The target is the bacterial protein archease.

Target sequence: MIEILEHTGEAAFKVIAQTEEEIVKEACKGILAIYFGEEYLREFEEEKKKNEQKPVYQKKEEISADGVDFESALVNFLNEIIFRFDARKLVLKEVENIKITKSDETEIKATAIFEKFDPQKHKPKIYVKAATYGGLQLKKTPDGKLEIQIIVDI

Starting binder sequence: MSKDEVAFRFQRFIADRLSPEEKEEAFGILRRFRKALRKARRKGGSEEEKQQILIDYIIIMLEFKRRVNQ

All structures and outcomes described here are computed predictions, and none has been checked by experiment.

The first candidate introduces D4→P/E24→K into the starting binder, the initial reference. Binder D4, in helix 1, rests against target Y133, while E24, in helix 2, contacts target F83 and forms a salt bridge with R88. The candidate is predicted to bind worse. Its position on the target is uncertain, but proline may distort the helix, and lysine would bring a positive charge toward target R88.

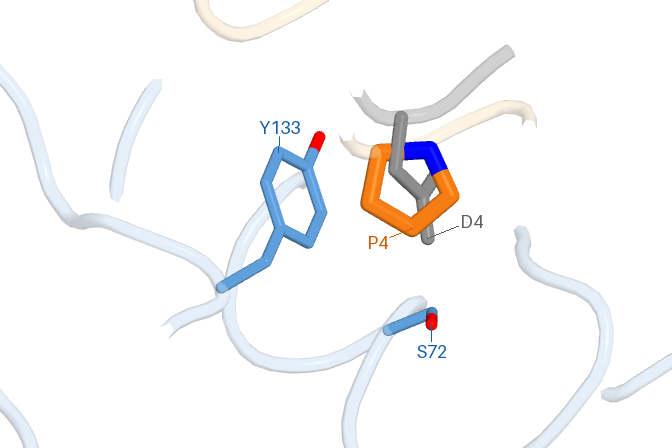
D4→P is overlaid on the reference pose near target S72 and Y133, with the old side chain gray, the new one orange and target residues blue. Throughout, dashed lines are the polar contacts of just the one model drawn; some don't hold up in repeat predictions, and the text doesn't count them.

K23→D/E24→K reverses two adjacent binder charges. K23 touches target A87 and pairs with D86, just as E24 pairs with target R88. These substitutions are predicted to destabilize the complex. No reliable binding geometry emerges, plausibly because both attractions would become repulsions.

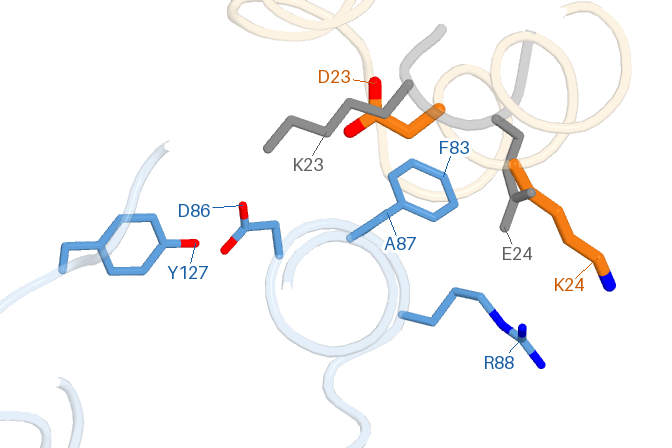
K23→D/E24→K is shown with target F83, D86, A87 and R88.

In R12→N/R41→Y, the binder gives up arginines that form salt bridges with target D153 and E105, respectively. The result is inferior by the score. The new contacts cannot be assigned, although neither neutral replacement could preserve an ion pair.

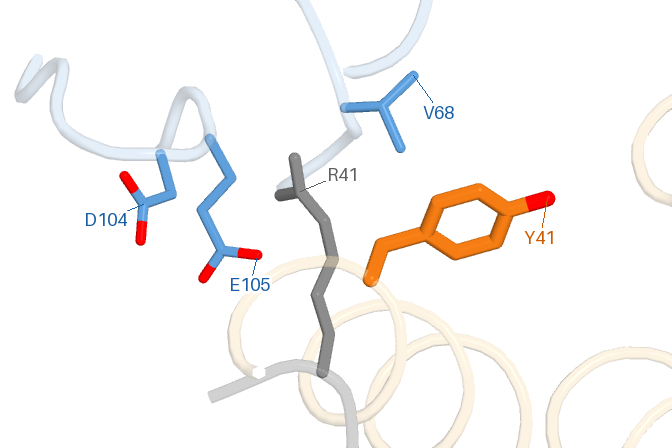
R41→Y is shown beside target V68, D104 and E105.

D16→Y/R31→G alters a binder loop residue with no persistent target contact and a helix 2 arginine that pairs with target E80, close to the positive R84 and R88. Predicted binding is worse, and the binder's placement is unclear. Losing the salt bridge and loosening the helix with glycine may outweigh any relief from repulsion.

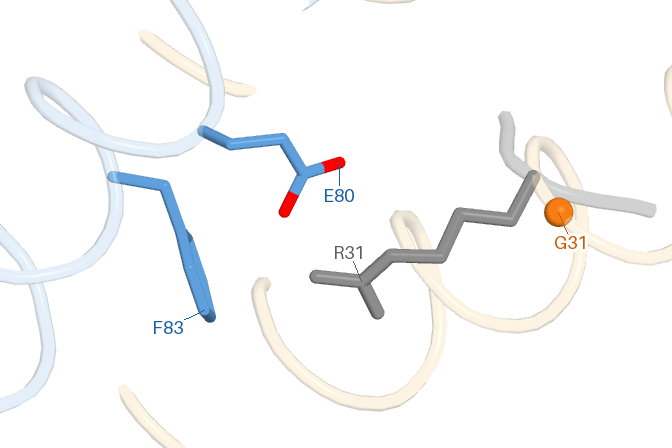
R31→G appears with target E80 and F83.

The next candidate, D16→E/R38→L, changes the same loop position along with the binder arginine that pairs with target D66. It is predicted to destabilize the complex and yields no dependable arrangement. Leucine's inability to complement that aspartate is a possible cause, though the loop substitution may contribute.

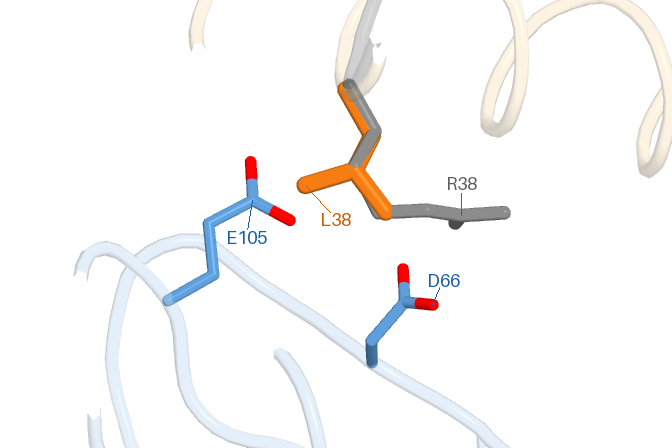
R38→L is overlaid on the reference pose near target D66 and E105.

F8→Y/D16→S/F27→M/L62→E involves two aromatic contacts. Binder F8 lies against target T132 and Y133, and F27 against target N79, E80 and F83, whereas binder D16 and L62 have no consistent partners. This candidate is predicted to bind far better and becomes the reference. Y8 keeps the ring contacts and adds a hydrogen bond to target D153, while M27 touches target E80 and F83 but not N79. The added hydroxyl may anchor helix 1, and flexible methionine may fit more easily than a rigid ring, but the individual contributions are not separated.

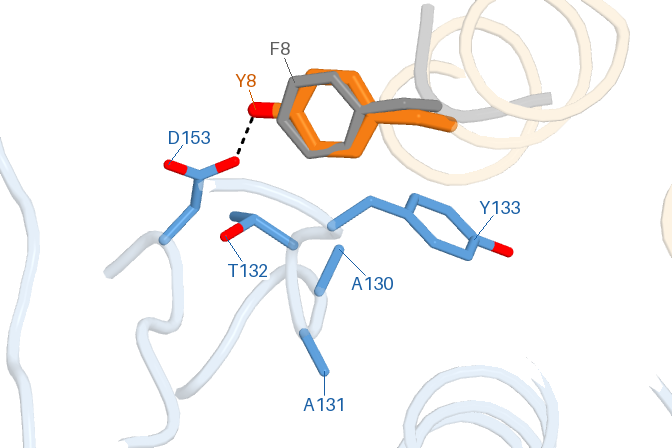
F8→Y is shown with target T132, Y133 and D153.

On this new background, Q11→R/E24→P/R31→L replaces a binder glutamine touching target N79 and A130, together with the partners of target R88 and E80. By the score it is far inferior. No trustworthy interface is obtained, which may reflect the removal of both salt bridges and a proline within helix 2.

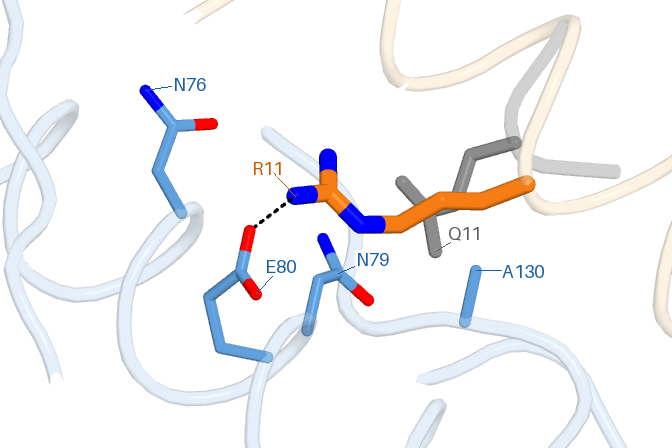
Q11→R appears among target N76, N79, E80 and A130.

Q11→A/R12→L/A15→R/K23→E changes the same glutamine, the binder's partners for target D153 and D86, and the small A15, which sits against target K129. Strong destabilization of the complex is predicted, with the geometry unresolved. Charge mismatch is a reasonable explanation, since R15 would approach the target's K129 and E23 its D86.

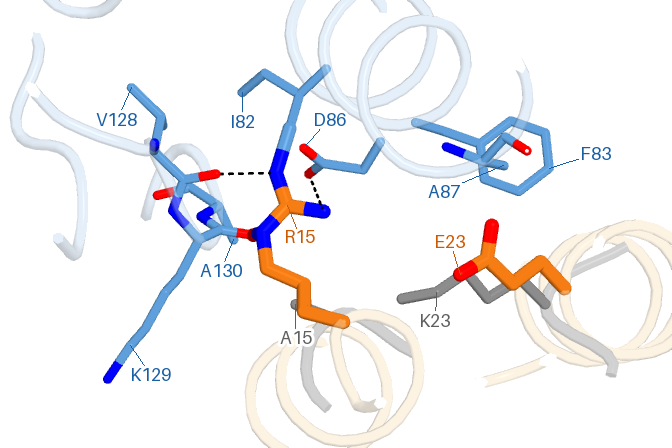
A15→R/K23→E is shown with target F83, D86, A87 and K129.

A15→S/M27→R/R31→E/R41→H spans both interface helices. In the reference, A15 meets target K129, M27 and R31 meet target E80, and R41 pairs with target D104 and E105. The candidate is predicted to bind far worse. S15 gains a hydrogen bond to the target K129 backbone, and binder R27 and R34 pair with target E80. However, R27 lies near the positive target R84 and R88, E31 only grazes R88, and H41 stays in contact without salt bridges. The new polar bonds apparently fail to offset these costs.

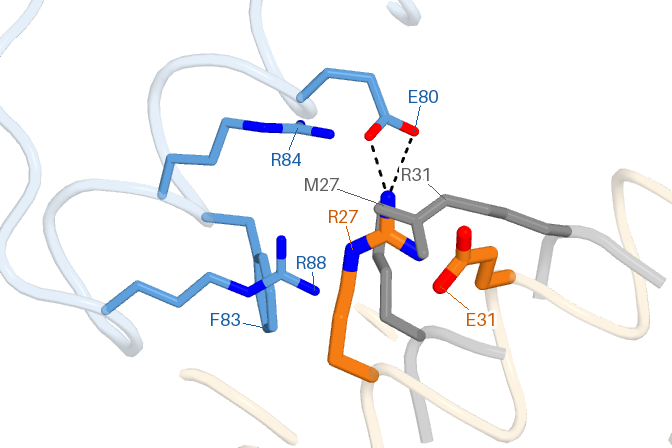
M27→R/R31→E is shown facing target E80, F83, R84 and R88.

D4→G/A15→G/E24→R/R42→N affects binder residues that contact target Y133, K129, R88 and, marginally, D104, in that order. It proves far inferior by the score and has no well-defined placement. The glycines could weaken helix 1, while R24 would face a like charge in target R88.

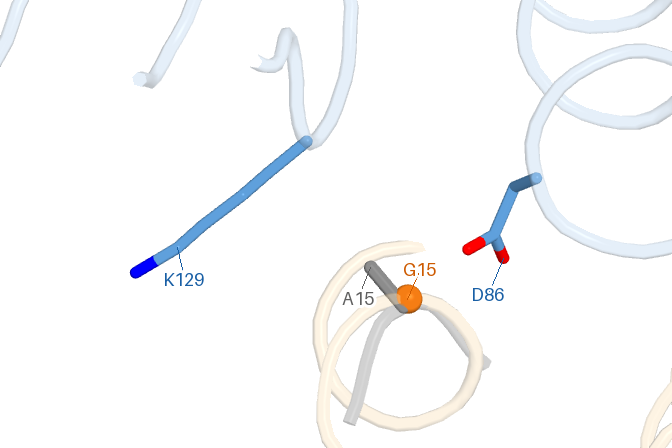
A15→G is overlaid on the reference pose beside target D86 and K129.

A7→F/R34→Y adds two aromatic rings to the binder. A7 only brushes target Y133, and R34 hydrogen-bonds to target N76 and Y133. The pair is predicted to destabilize the complex greatly. With no credible contacts to inspect, crowding around the target tyrosine is only a conjecture.

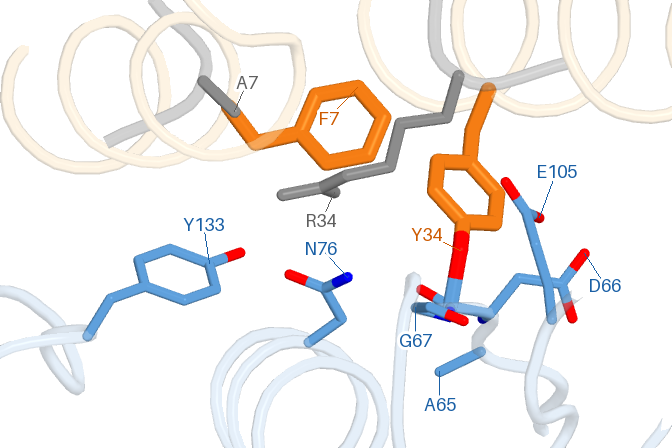
A7→F/R34→Y is shown with target D66, N76, E105 and Y133.

Y8→F/M27→F restores the binder's original phenylalanines, removing the hydroxyl bonded to target D153 and the methionine against target E80 and F83. Binding is predicted to be far worse, and the docking becomes uncertain. Because binder S16 and E62 remain, they appear insufficient for the earlier gain, which probably depends on Y8, M27 or both.

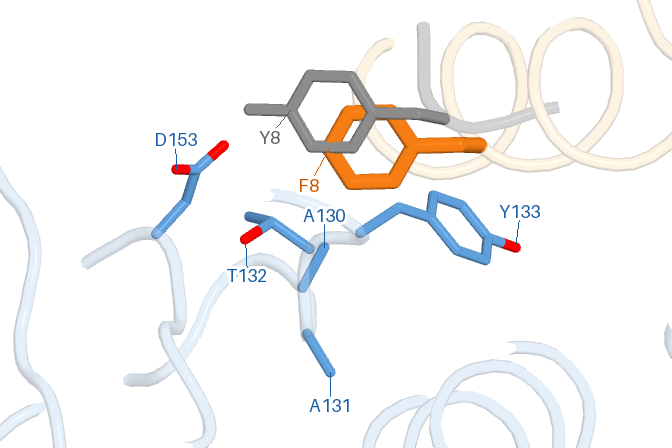
Y8→F appears beside target T132, Y133 and D153.

In D4→V/E24→K/R34→K, the outgoing binder residues supply a contact with target Y133, the salt bridge to R88, and hydrogen bonds to N76 and Y133. The score marks this candidate as far inferior, and its binding mode is undetermined. Charge reversal at binder position 24 is again a suspect, and lysine may not reproduce the hydrogen bonding of R34.

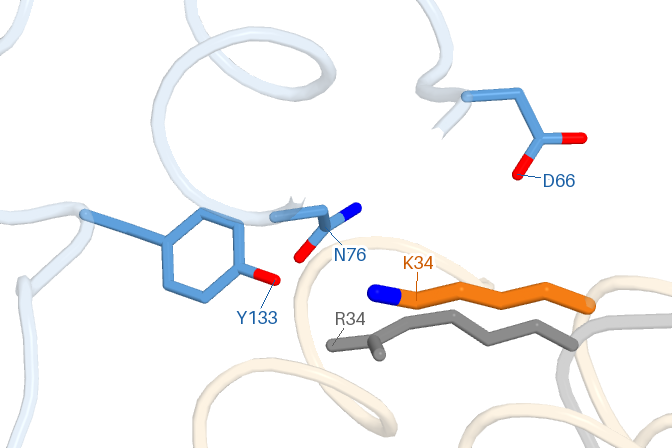
R34→K is shown with target D66, N76 and Y133.

D4→Y/Q11→Y/R12→N is confined to helix 1, where the original residues meet target Y133, N79 and A130, and D153. It is predicted to bind far worse. Both tyrosines keep the existing contacts, and Y4 also reaches target S72, but N12 makes only glancing contact with target K129 and D153. The lost salt bridge is the most visible liability, although its effect is not isolated.

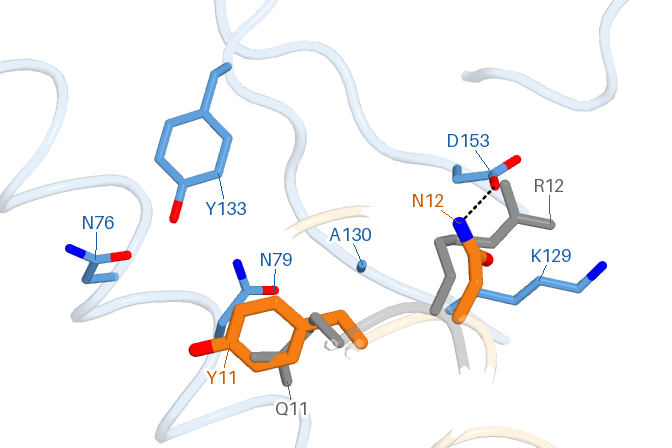
Q11→Y/R12→N is shown with target N79, K129, A130 and D153.

D4→E/A7→S/E22→Q modifies binder D4 and A7, both next to target Y133, and E22, which has no regular target contact. The combination is predicted to stabilize the complex and is carried forward as the reference. E4 retains its contact and S7 engages target Y133 more fully, while binder Y8 loses some packing against target D153. A closer fit around the target tyrosine may account for the gain.

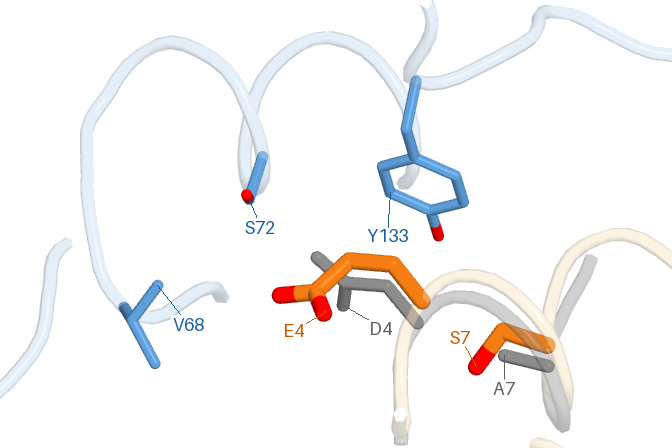
D4→E/A7→S appears with target V68, S72 and Y133.

Q11→Y/A15→S/M27→F enlarges binder residues lying against target N79 and A130, K129, and E80 and F83, respectively. This candidate is far inferior by the score. Y11 keeps only target N79, S15 loses target K129, and F27 adds a contact with target N79. Binder S7 and I14 also lose their contacts with target Y133 and F83, suggesting that the bulkier combination displaces helix 1.

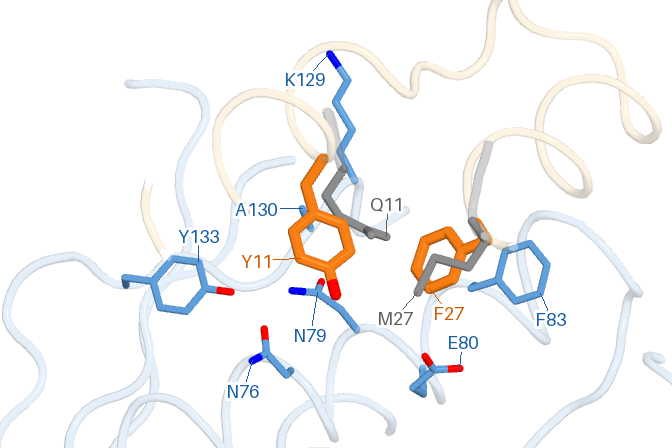
Q11→Y/M27→F is shown among target N76, N79, E80 and F83.

E4→R/Q11→E changes the binder's charge beside target Y133 and beside target N79 and A130. It is predicted to destabilize the complex markedly. R4 gains a salt bridge to target D69 and a hydrogen bond to S72, but E11 loses target A130, and binder S7 and I14 again disengage. The new bonds seem not to compensate for poorer seating of the helix.

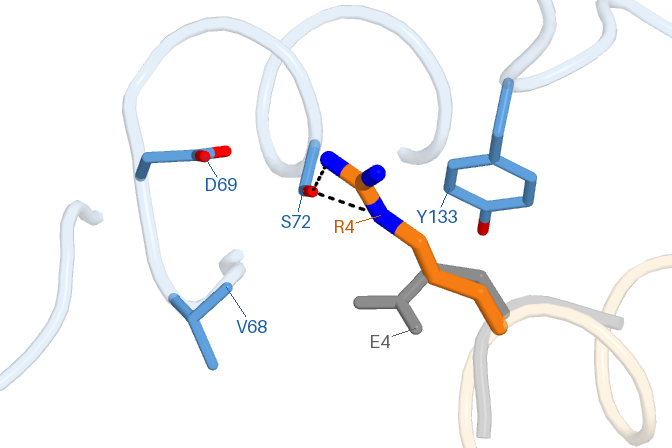
E4→R is shown with target D69, S72 and Y133.

Q11→Y/I29→M replaces the binder glutamine against target N79 and A130 and a helix 2 residue without lasting target contact. The candidate is predicted to bind better and becomes the reference. Y11 hydrogen-bonds to target N76 and lies against N79 and Y133, while M29 remains unengaged. Binder R34 loses its hydrogen bonds, but binder K3 pairs with target E105 and binder E4 bonds to target S72. Tyrosine may suit this site by combining packing with a polar bond. The earlier Y11 candidates lack that bond, so any benefit probably depends on the surrounding residues.

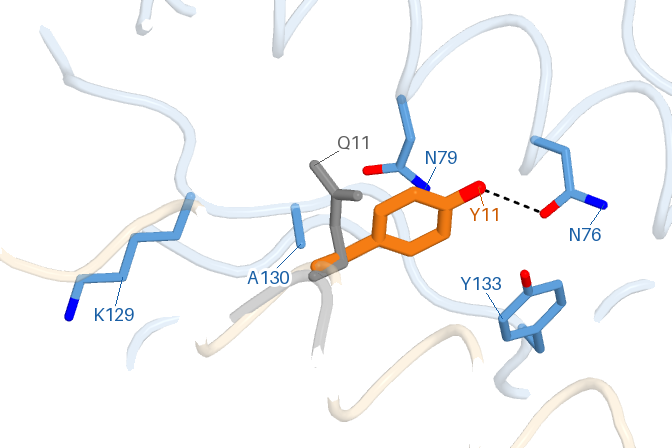
Q11→Y appears with target N76, N79 and Y133.

This candidate is the best overall and is predicted to bind far better than the starting design, with a confidently modelled interface. It carries D4→E/A7→S/F8→Y/Q11→Y/D16→S/E22→Q/F27→M/I29→M/L62→E.

Final binder sequence: MSKEEVSYRFYRFIASRLSPEQKEEAMGMLRRFRKALRKARRKGGSEEEKQQILIDYIIIMEEFKRRVNQ

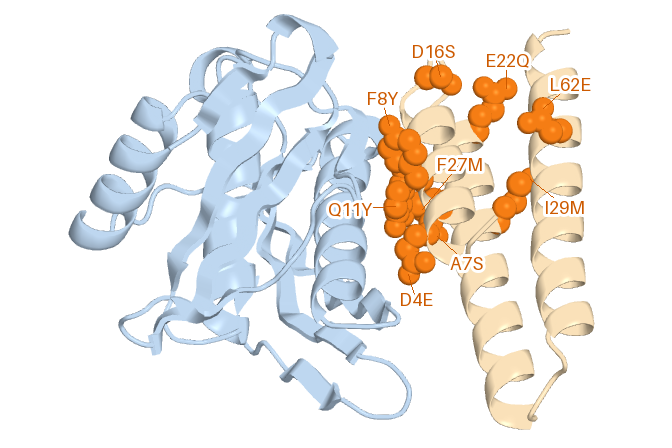
The final complex shows the target in pale blue, the binder in pale orange and side chains that differ from the start as orange spheres.

The predictions favor a binder whose first helix combines close packing with hydrogen bonds. Tyrosines at positions 8 and 11 reach target D153 and N76, glutamate at 4 and serine at 7 meet target Y133, and a small alanine at 15 fits against target K129. Target F83 is covered by binder I14 and, from the second helix, a flexible methionine at 27.

Around these contacts, the favored designs keep complementary charges: binder R12, K23, R31, R38 and R41 face target D153, D86, E80, D66 and the D104–E105 pair, respectively, and binder E24 faces target R88. Because the substitutions come in groups, each positional preference is an inference. Taken together, the predictions argue against reversing or removing these charges, placing glycine or proline in the interface helices, and returning both positions 8 and 27 to phenylalanine.